User: The target is a Rieske (2Fe-2S) protein from a Chloroflexota bacterium.

Target sequence: MFSQAPTTLNEYYLCPLSELQAKGVLAIEIEHPKYRGWEIAVFWDGERIGTLENFCPHQGAMLSWGTIEPGQVICPLHSAIFDIVTGECLDRYTYDAVAFETFVRGDEVWARLPGRPLHQR

Starting minibinder: SRRREAVLRAYERLMEVYRRNPGDPIAVVAALIELADAFEEIFGASEEDYRWAQELYREAFFSLPRDLREAYFLERLRLAR

The two are predicted to dock like this:
Amino acid sequence: MFSQAPTTLNEYYLCPLSELQAKGVLAIEIEHPKYRGWEIAVFWDGERIGTLENFCPHQGAMLSWGTIEPGQVICPLHSAIFDIVTGECLDRYTYDAVAFETFVRGDEVWARLPGRPLHQR
Amino acid sequence: SRRREAVLRAYERLMEVYRRNPGDPIAVVAALIELADAFEEIFGASEEDYRWAQELYREAFFSLPRDLREAYFLERLRLAR
Repeated sequence: MFSQAPTTLNEYYLCPLSELQAKGVLAIEIEHPKYRGWEIAVFWDGERIGTLENFCPHQGAMLSWGTIEPGQVICPLHSAIFDIVTGECLDRYTYDAVAFETFVRGDEVWARLPGRPLHQR
Repeated sequence: SRRREAVLRAYERLMEVYRRNPGDPIAVVAALIELADAFEEIFGASEEDYRWAQELYREAFFSLPRDLREAYFLERLRLAR
């Protein structure tokens, strides 16, 4: 039976801003209260940073493998287009992706997540 | 409903295949494709059915290690050609 309880979000450090800017995207596994293998994708489009669940809602494509354009990522499987900040499916091909608040503190990228990044510490 | 039952059966099949064959990406990927297809039949149904199915699909998908999720994705890309 699935739980419908709300997920608590806390602030977590993700990566250096310089690393994200150099790579354009990072896929990070998260210690999720429900899922064992849950991960996010953090995007840098040249101007903005956004964090989405690394899961296209259509058929589970890894959005971290998508094409990054200003403000958006294009799913590599069926070309659904998602706003990297809000998760909105911009072409309405599918349901919205799940987005997380992302913010910068100096050279540090942080997000509000349901659990801590597994590769920190 | 019949669509919910199809998703649940495919989910249970995938978990059983993975339990028996955790190191066999061919078998696990095939079962995950079957689940994705059952989930596709729910796509566009009522919001309630979609939310229920998506939670189950997410649980299945994110219960697998990353290398199996990647194998699934690569196979879907290969088939899309």

Model: However plausible they look, all structures and binding effects here are computed, not measured.

User: The first step is Y50Q, in binder helix 3, where the tyrosine rests against target Y95. What happens?

Model: Predicted binding is essentially unchanged, so the starting design remains the template. Glutamine also reaches Y95, suggesting that this contact needs no ring.

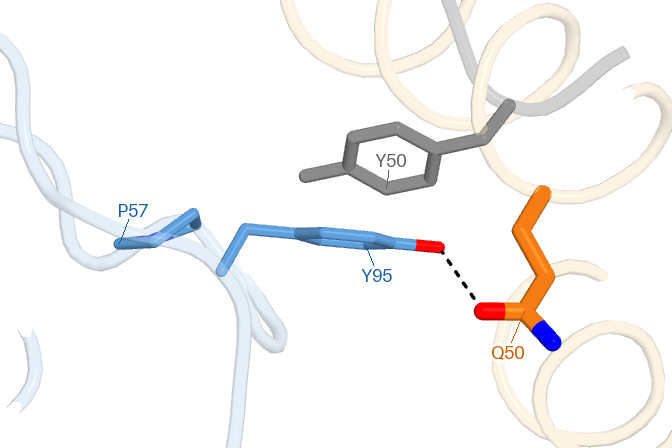
Y50Q near target P57 and Y95, with the old side chain gray, the new one orange and target residues blue. Here and below, any dashes link polar atoms that lie close in one sampled model; the text follows the consensus of the predictions, so the two can differ.

User: And E47D/Q54I/F73T? In helix 3, E47 grazes target Y95 and Q54 grazes P57; in helix 4, F73 lies against target A61, W65 and P76.

Model: This is expected to enhance affinity and becomes the template. D47 still only grazes Y95, but I54 packs against target F55 and P57. T73 gives up P76 and hydrogen-bonds to the target's M62 backbone. The nonpolar packing and new bond may both help, though their effects cannot be separated.

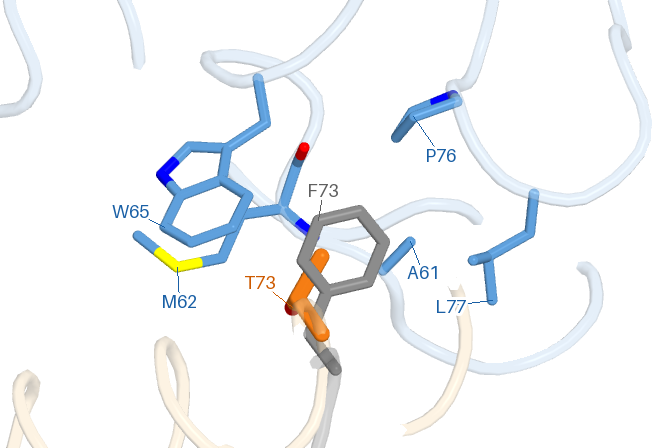
F73T with target A61, M62, W65 and P76.

User: What about F62Y/R66K? F62, in helix 3, sits among target Y35, G37, W38, E39, E53 and F55. R66, in helix 4, pairs with target E39 and bonds to the A27 backbone.

Model: Predicted binding is reduced. Y62 hydrogen-bonds to E53 but loses phenylalanine's backbone bonds to target R36 and G37, while K66 keeps the salt bridge and loses A27. Either loss of backbone anchoring could be responsible.

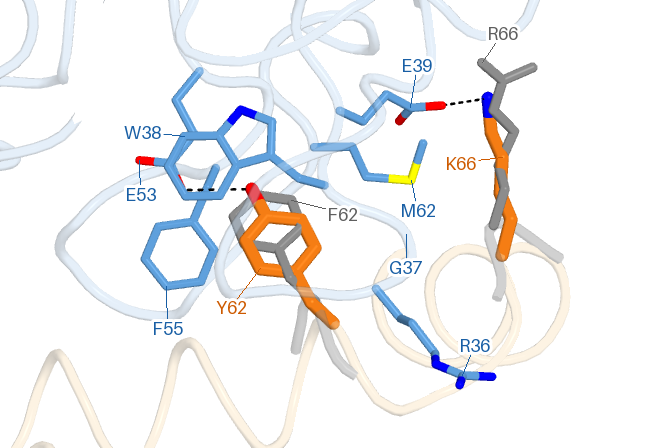
F62Y/R66K with target G37, W38, E39, E53 and F55.

User: Y18F/S63D changes helices 1 and 3, at two residues that only brush target R36.

Model: The template stays, with predicted binding about the same. F18 has no stable contact, and D63 forms a salt bridge with R36. An exposed charge pair may gain little over contact with water.

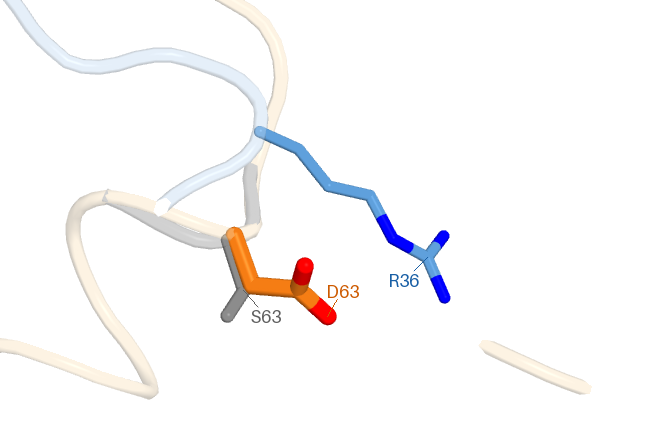
S63D beside target R36.

User: How does Y50H/E70P/L74W fare? Y50 touches target Y95 and now bonds to the P57 backbone. In helix 4, E70 touches target M62 and W65, and L74 touches W65.

Model: It is expected to reduce affinity. H50 loses the backbone bond, and W74 hardly reaches W65. P70 keeps its contacts, but proline may strain the helix. Any of the three could contribute.

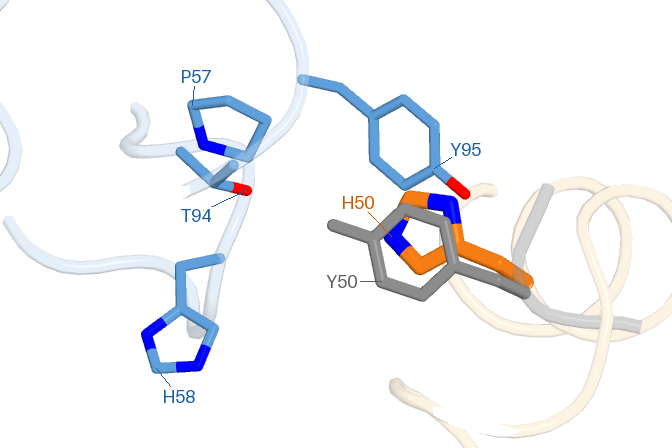
Y50H near target P57 and Y95.

User: Next is R58F, in helix 3. The arginine lies along target Y35 and F55 and forms a salt bridge with E53.

Model: Predicted binding is reduced. Phenylalanine keeps the packing and adds target F2, but probably leaves the charged E53 covered without a polar partner.

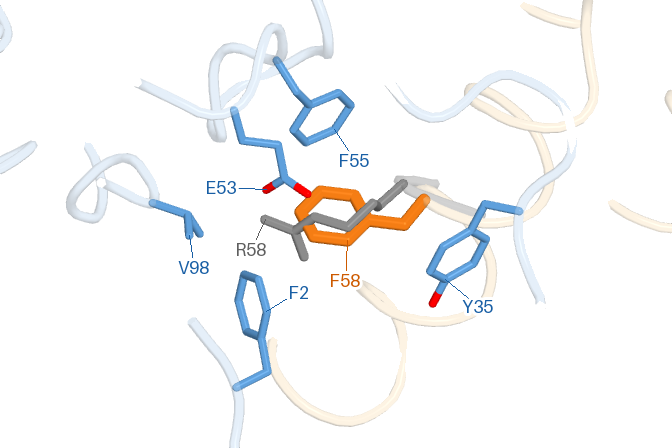
R58F with target F2, Y35, E53 and F55.

User: And R58F/R76K? R76, in helix 4, hydrogen-bonds to target Q59 and leans on L77.

Model: The pair is also expected to reduce affinity. K76 preserves both contacts, while F58 again lacks the E53 salt bridge, the likelier cause.

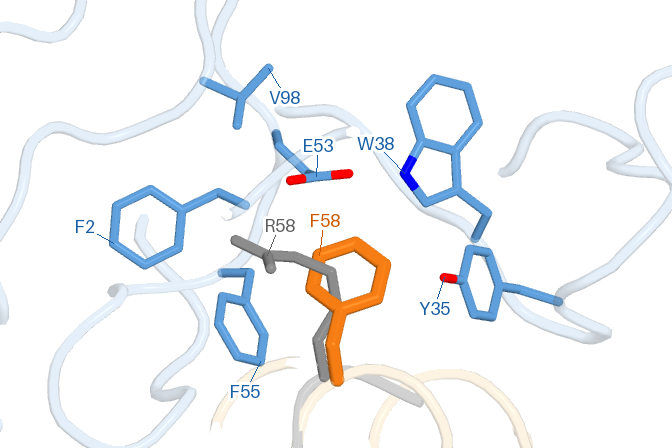
R58F with target Y35, W38, E53 and F55.

User: What does F43E do? This phenylalanine, in the loop after helix 2, touches target H58.

Model: It leaves predicted binding roughly unchanged and is not kept. Glutamate makes no lasting target contact, so the ring's contribution seems modest.

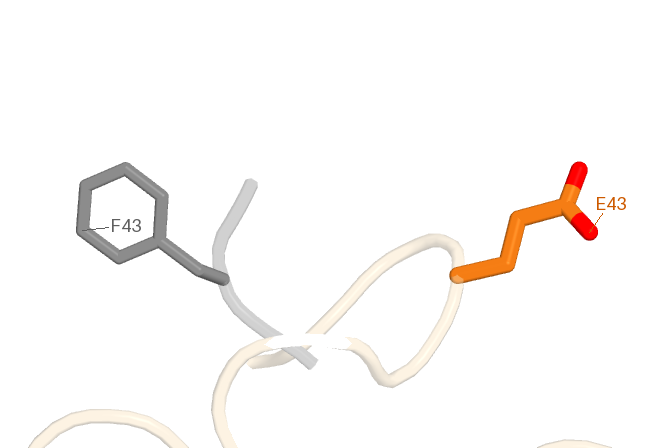
F43E, with the old binder overlaid on the new pose and no target residue near enough to show.

User: Y57Q replaces a helix 3 tyrosine that contacts target F55, Q59 and G60 and bonds to the Q59 backbone.

Model: Predicted binding is improved, giving a new template. Glutamine keeps F55 and the Q59 bond, and binder F61 now reaches target M62. A slimmer side chain may let its neighbors settle better.

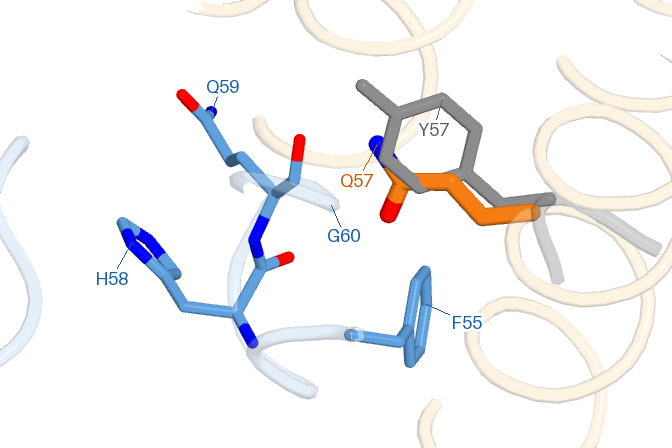
Y57Q with target F55, Q59 and G60.

User: Then L14T/Q57L? L14, in helix 1, has no regular target contact, and Q57 has those just described.

Model: These replacements are expected to enhance affinity, and both carry forward. L57 packs against target F55 and Q59 without the hydrogen bond, and binder I54 regains contact with F55. Nonpolar packing is a plausible reason, although T14, still off the interface, could act indirectly.

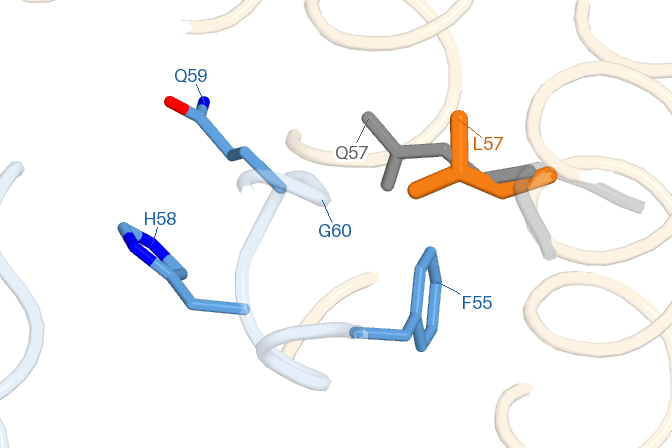
Q57L with target F55 and Q59.

User: What about R76M, at the arginine that bonds to target Q59 and touches L77?

Model: The template is updated, as predicted binding is improved. Methionine packs against both residues, and binder A36 gains a backbone hydrogen bond to Q59. An uncharged, flexible chain probably costs less to bury here.

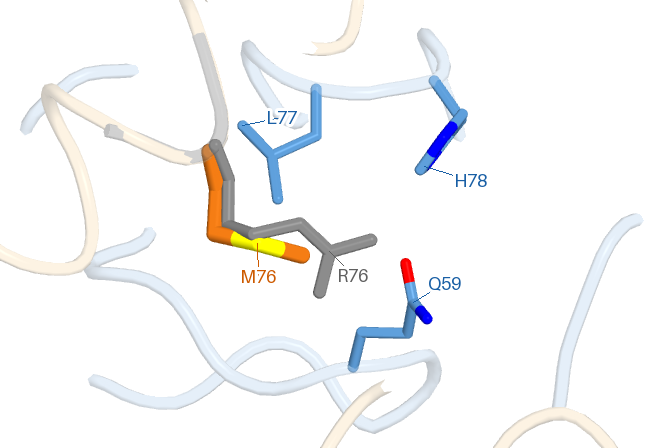
R76M with target Q59 and L77.

User: Consider I26R/Y50R. I26, in helix 2, makes no consistent target contact; Y50 touches target Y95 and bonds to the P57 backbone.

Model: Predicted binding is reduced. R50 retains Y95 but loses the bond, and R26 stays off the interface. That bond also disappears with Y57Q, so the contacts alone do not explain the outcome.

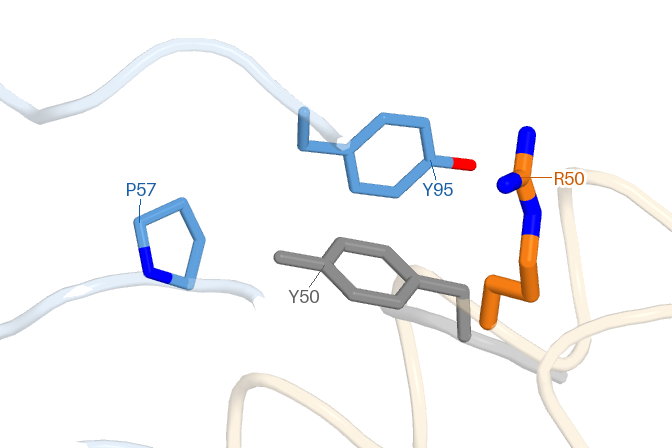
Y50R near target P57 and Y95.

User: E40L removes a helix 2 glutamate that hydrogen-bonds to target H58 and Q59. Does that matter?

Model: Predicted binding hardly changes, and the template stands. Leucine packs against Q59, perhaps offsetting the lost bonds.

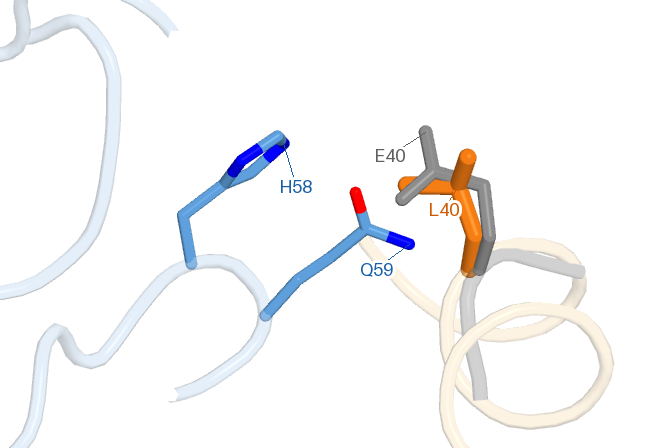
E40L beside target H58 and Q59.

User: And E34G/F39K, also in helix 2? E34 has no persistent target contact, while F39 rests on target H58.

Model: Predicted binding is about level, so neither is adopted. G34 makes no contact either. K39 bonds to the H58 backbone while binder E40 loses its bonds to H58 and Q59, possibly an even trade.

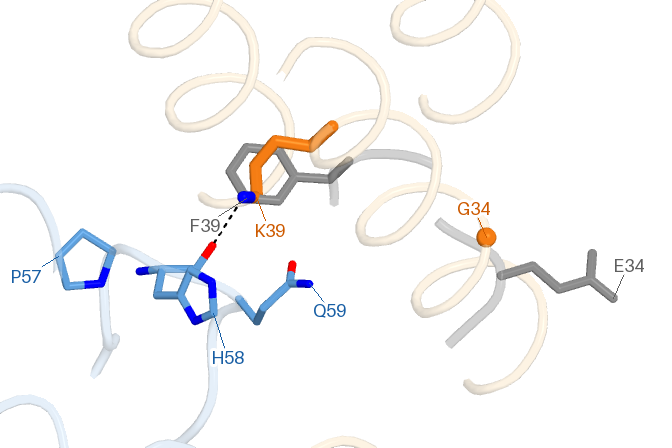
E34G/F39K with target P57, H58 and Q59.

User: What follows from R58Q/F61Y? R58 pairs with target E53, and F61, also in helix 3, touches target F55 and A61.

Model: Predicted binding is essentially unchanged, as is the template. Y61 keeps both contacts, and Q58 hydrogen-bonds to E53. Given the R58F result, E53 seems to need a polar partner, though not necessarily a charged one.

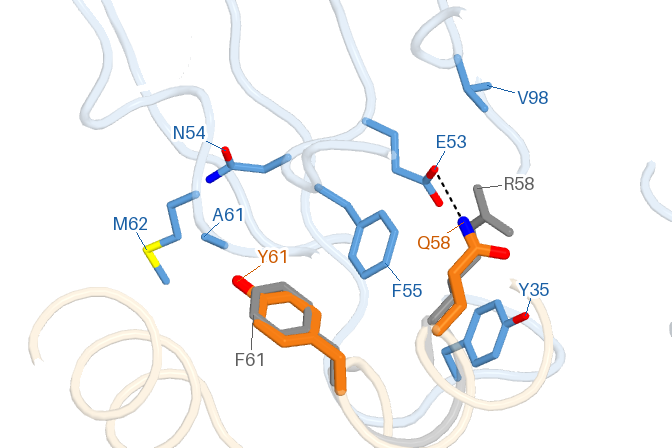
R58Q/F61Y with target E53, F55 and A61.

User: How about L57S/E70F? L57 packs against target F55 and Q59, and E70 against target M62 and W65.

Model: A large reduction in affinity is expected. S57 scarcely reaches F55, and binder I54 loses it too, while F70 keeps glutamate's partners. Serine is probably too small to fill the site, but F70 may share the blame.

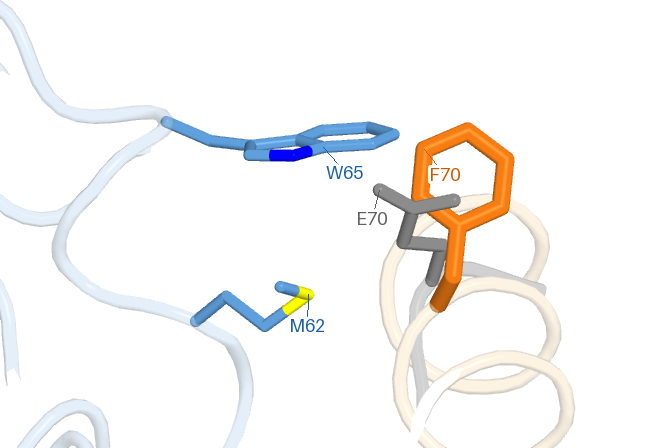
E70F with target M62 and W65.

User: Next is A36S/F39K/F61Y. A36, in helix 2, bonds through its backbone to target Q59; F39 touches target H58, and F61 touches target F55 and A61.

Model: With predicted binding much the same, the template holds. S36 bonds to Q59, K39 bonds to the H58 backbone, and Y61 keeps only F55. Binder E40 again loses its bonds, so gains and losses may cancel.

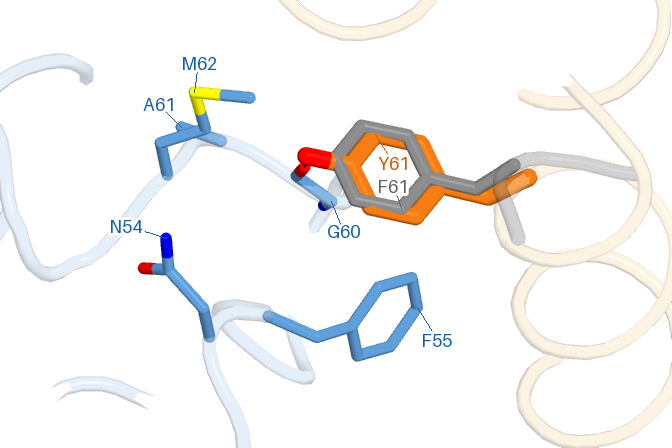
F61Y near target F55, A61 and M62.

User: And F61Y alone, at that ring against target F55 and A61?

Model: Predicted binding is about unchanged, so F61 stays. Tyrosine loses A61 but keeps F55, which either ring apparently covers adequately.

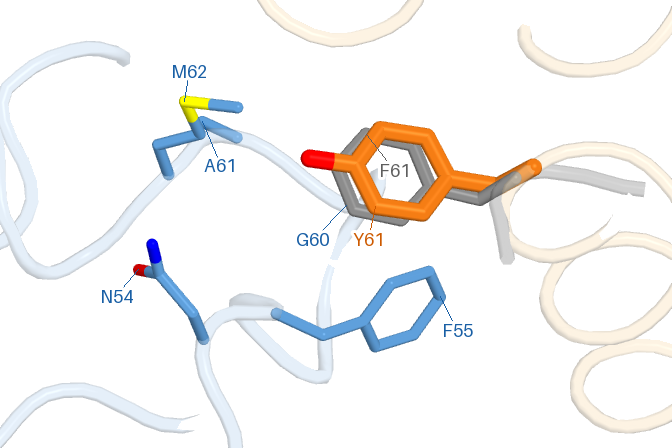
F61Y with target F55, G60 and A61.

User: What about A36S alone, where alanine's backbone bonds to target Q59?

Model: It makes no real difference to predicted binding and is not retained. Serine keeps that bond, as befits a contact made by the main chain.

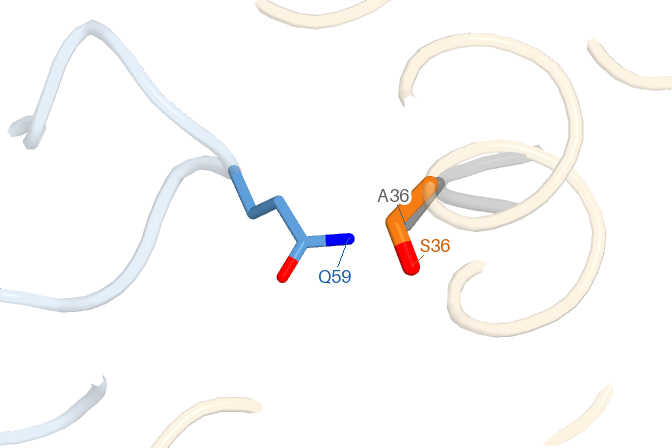
A36S beside target Q59.

User: Which design comes out best, and what does this target want?

Model: The best carries L14T/E47D/Q54I/Y57L/F73T/R76M. Its predicted binding is greatly improved over the start, and its interface is modelled with confidence.

Final sequence: SRRREAVLRAYERTMEVYRRNPGDPIAVVAALIELADAFEEIFGASDEDYRWAIELLREAFFSLPRDLREAYTLEMLRLAR

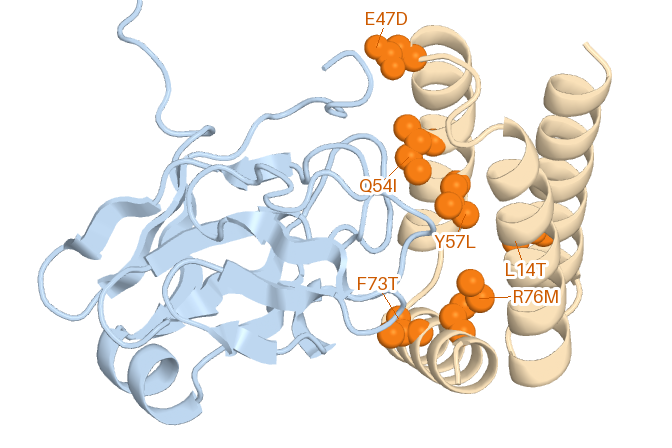
The final complex, with the target pale blue, the binder pale orange and changed side chains as orange spheres.

The predictions favor an interface carried by binder helices 3 and 4. Around target F55, they favor medium-sized nonpolar residues at binder 54 and 57, an aromatic at 61 and phenylalanine at 62. Binder 58 needs a polar partner for target E53, either arginine or glutamine, while binder R66 and R69 complement target E39. Threonine at binder 73 reaches the target's M62 backbone, and methionine at 76 suits target Q59 and L77. Binder 36, 39, 40 and 43 appear more tolerant.

The predictions argue against phenylalanine at binder 58. With less certainty, because these replacements come in combinations, they also disfavor serine at 57, proline or phenylalanine at 70, tryptophan at 74, histidine or arginine at 50, and F62Y/R66K.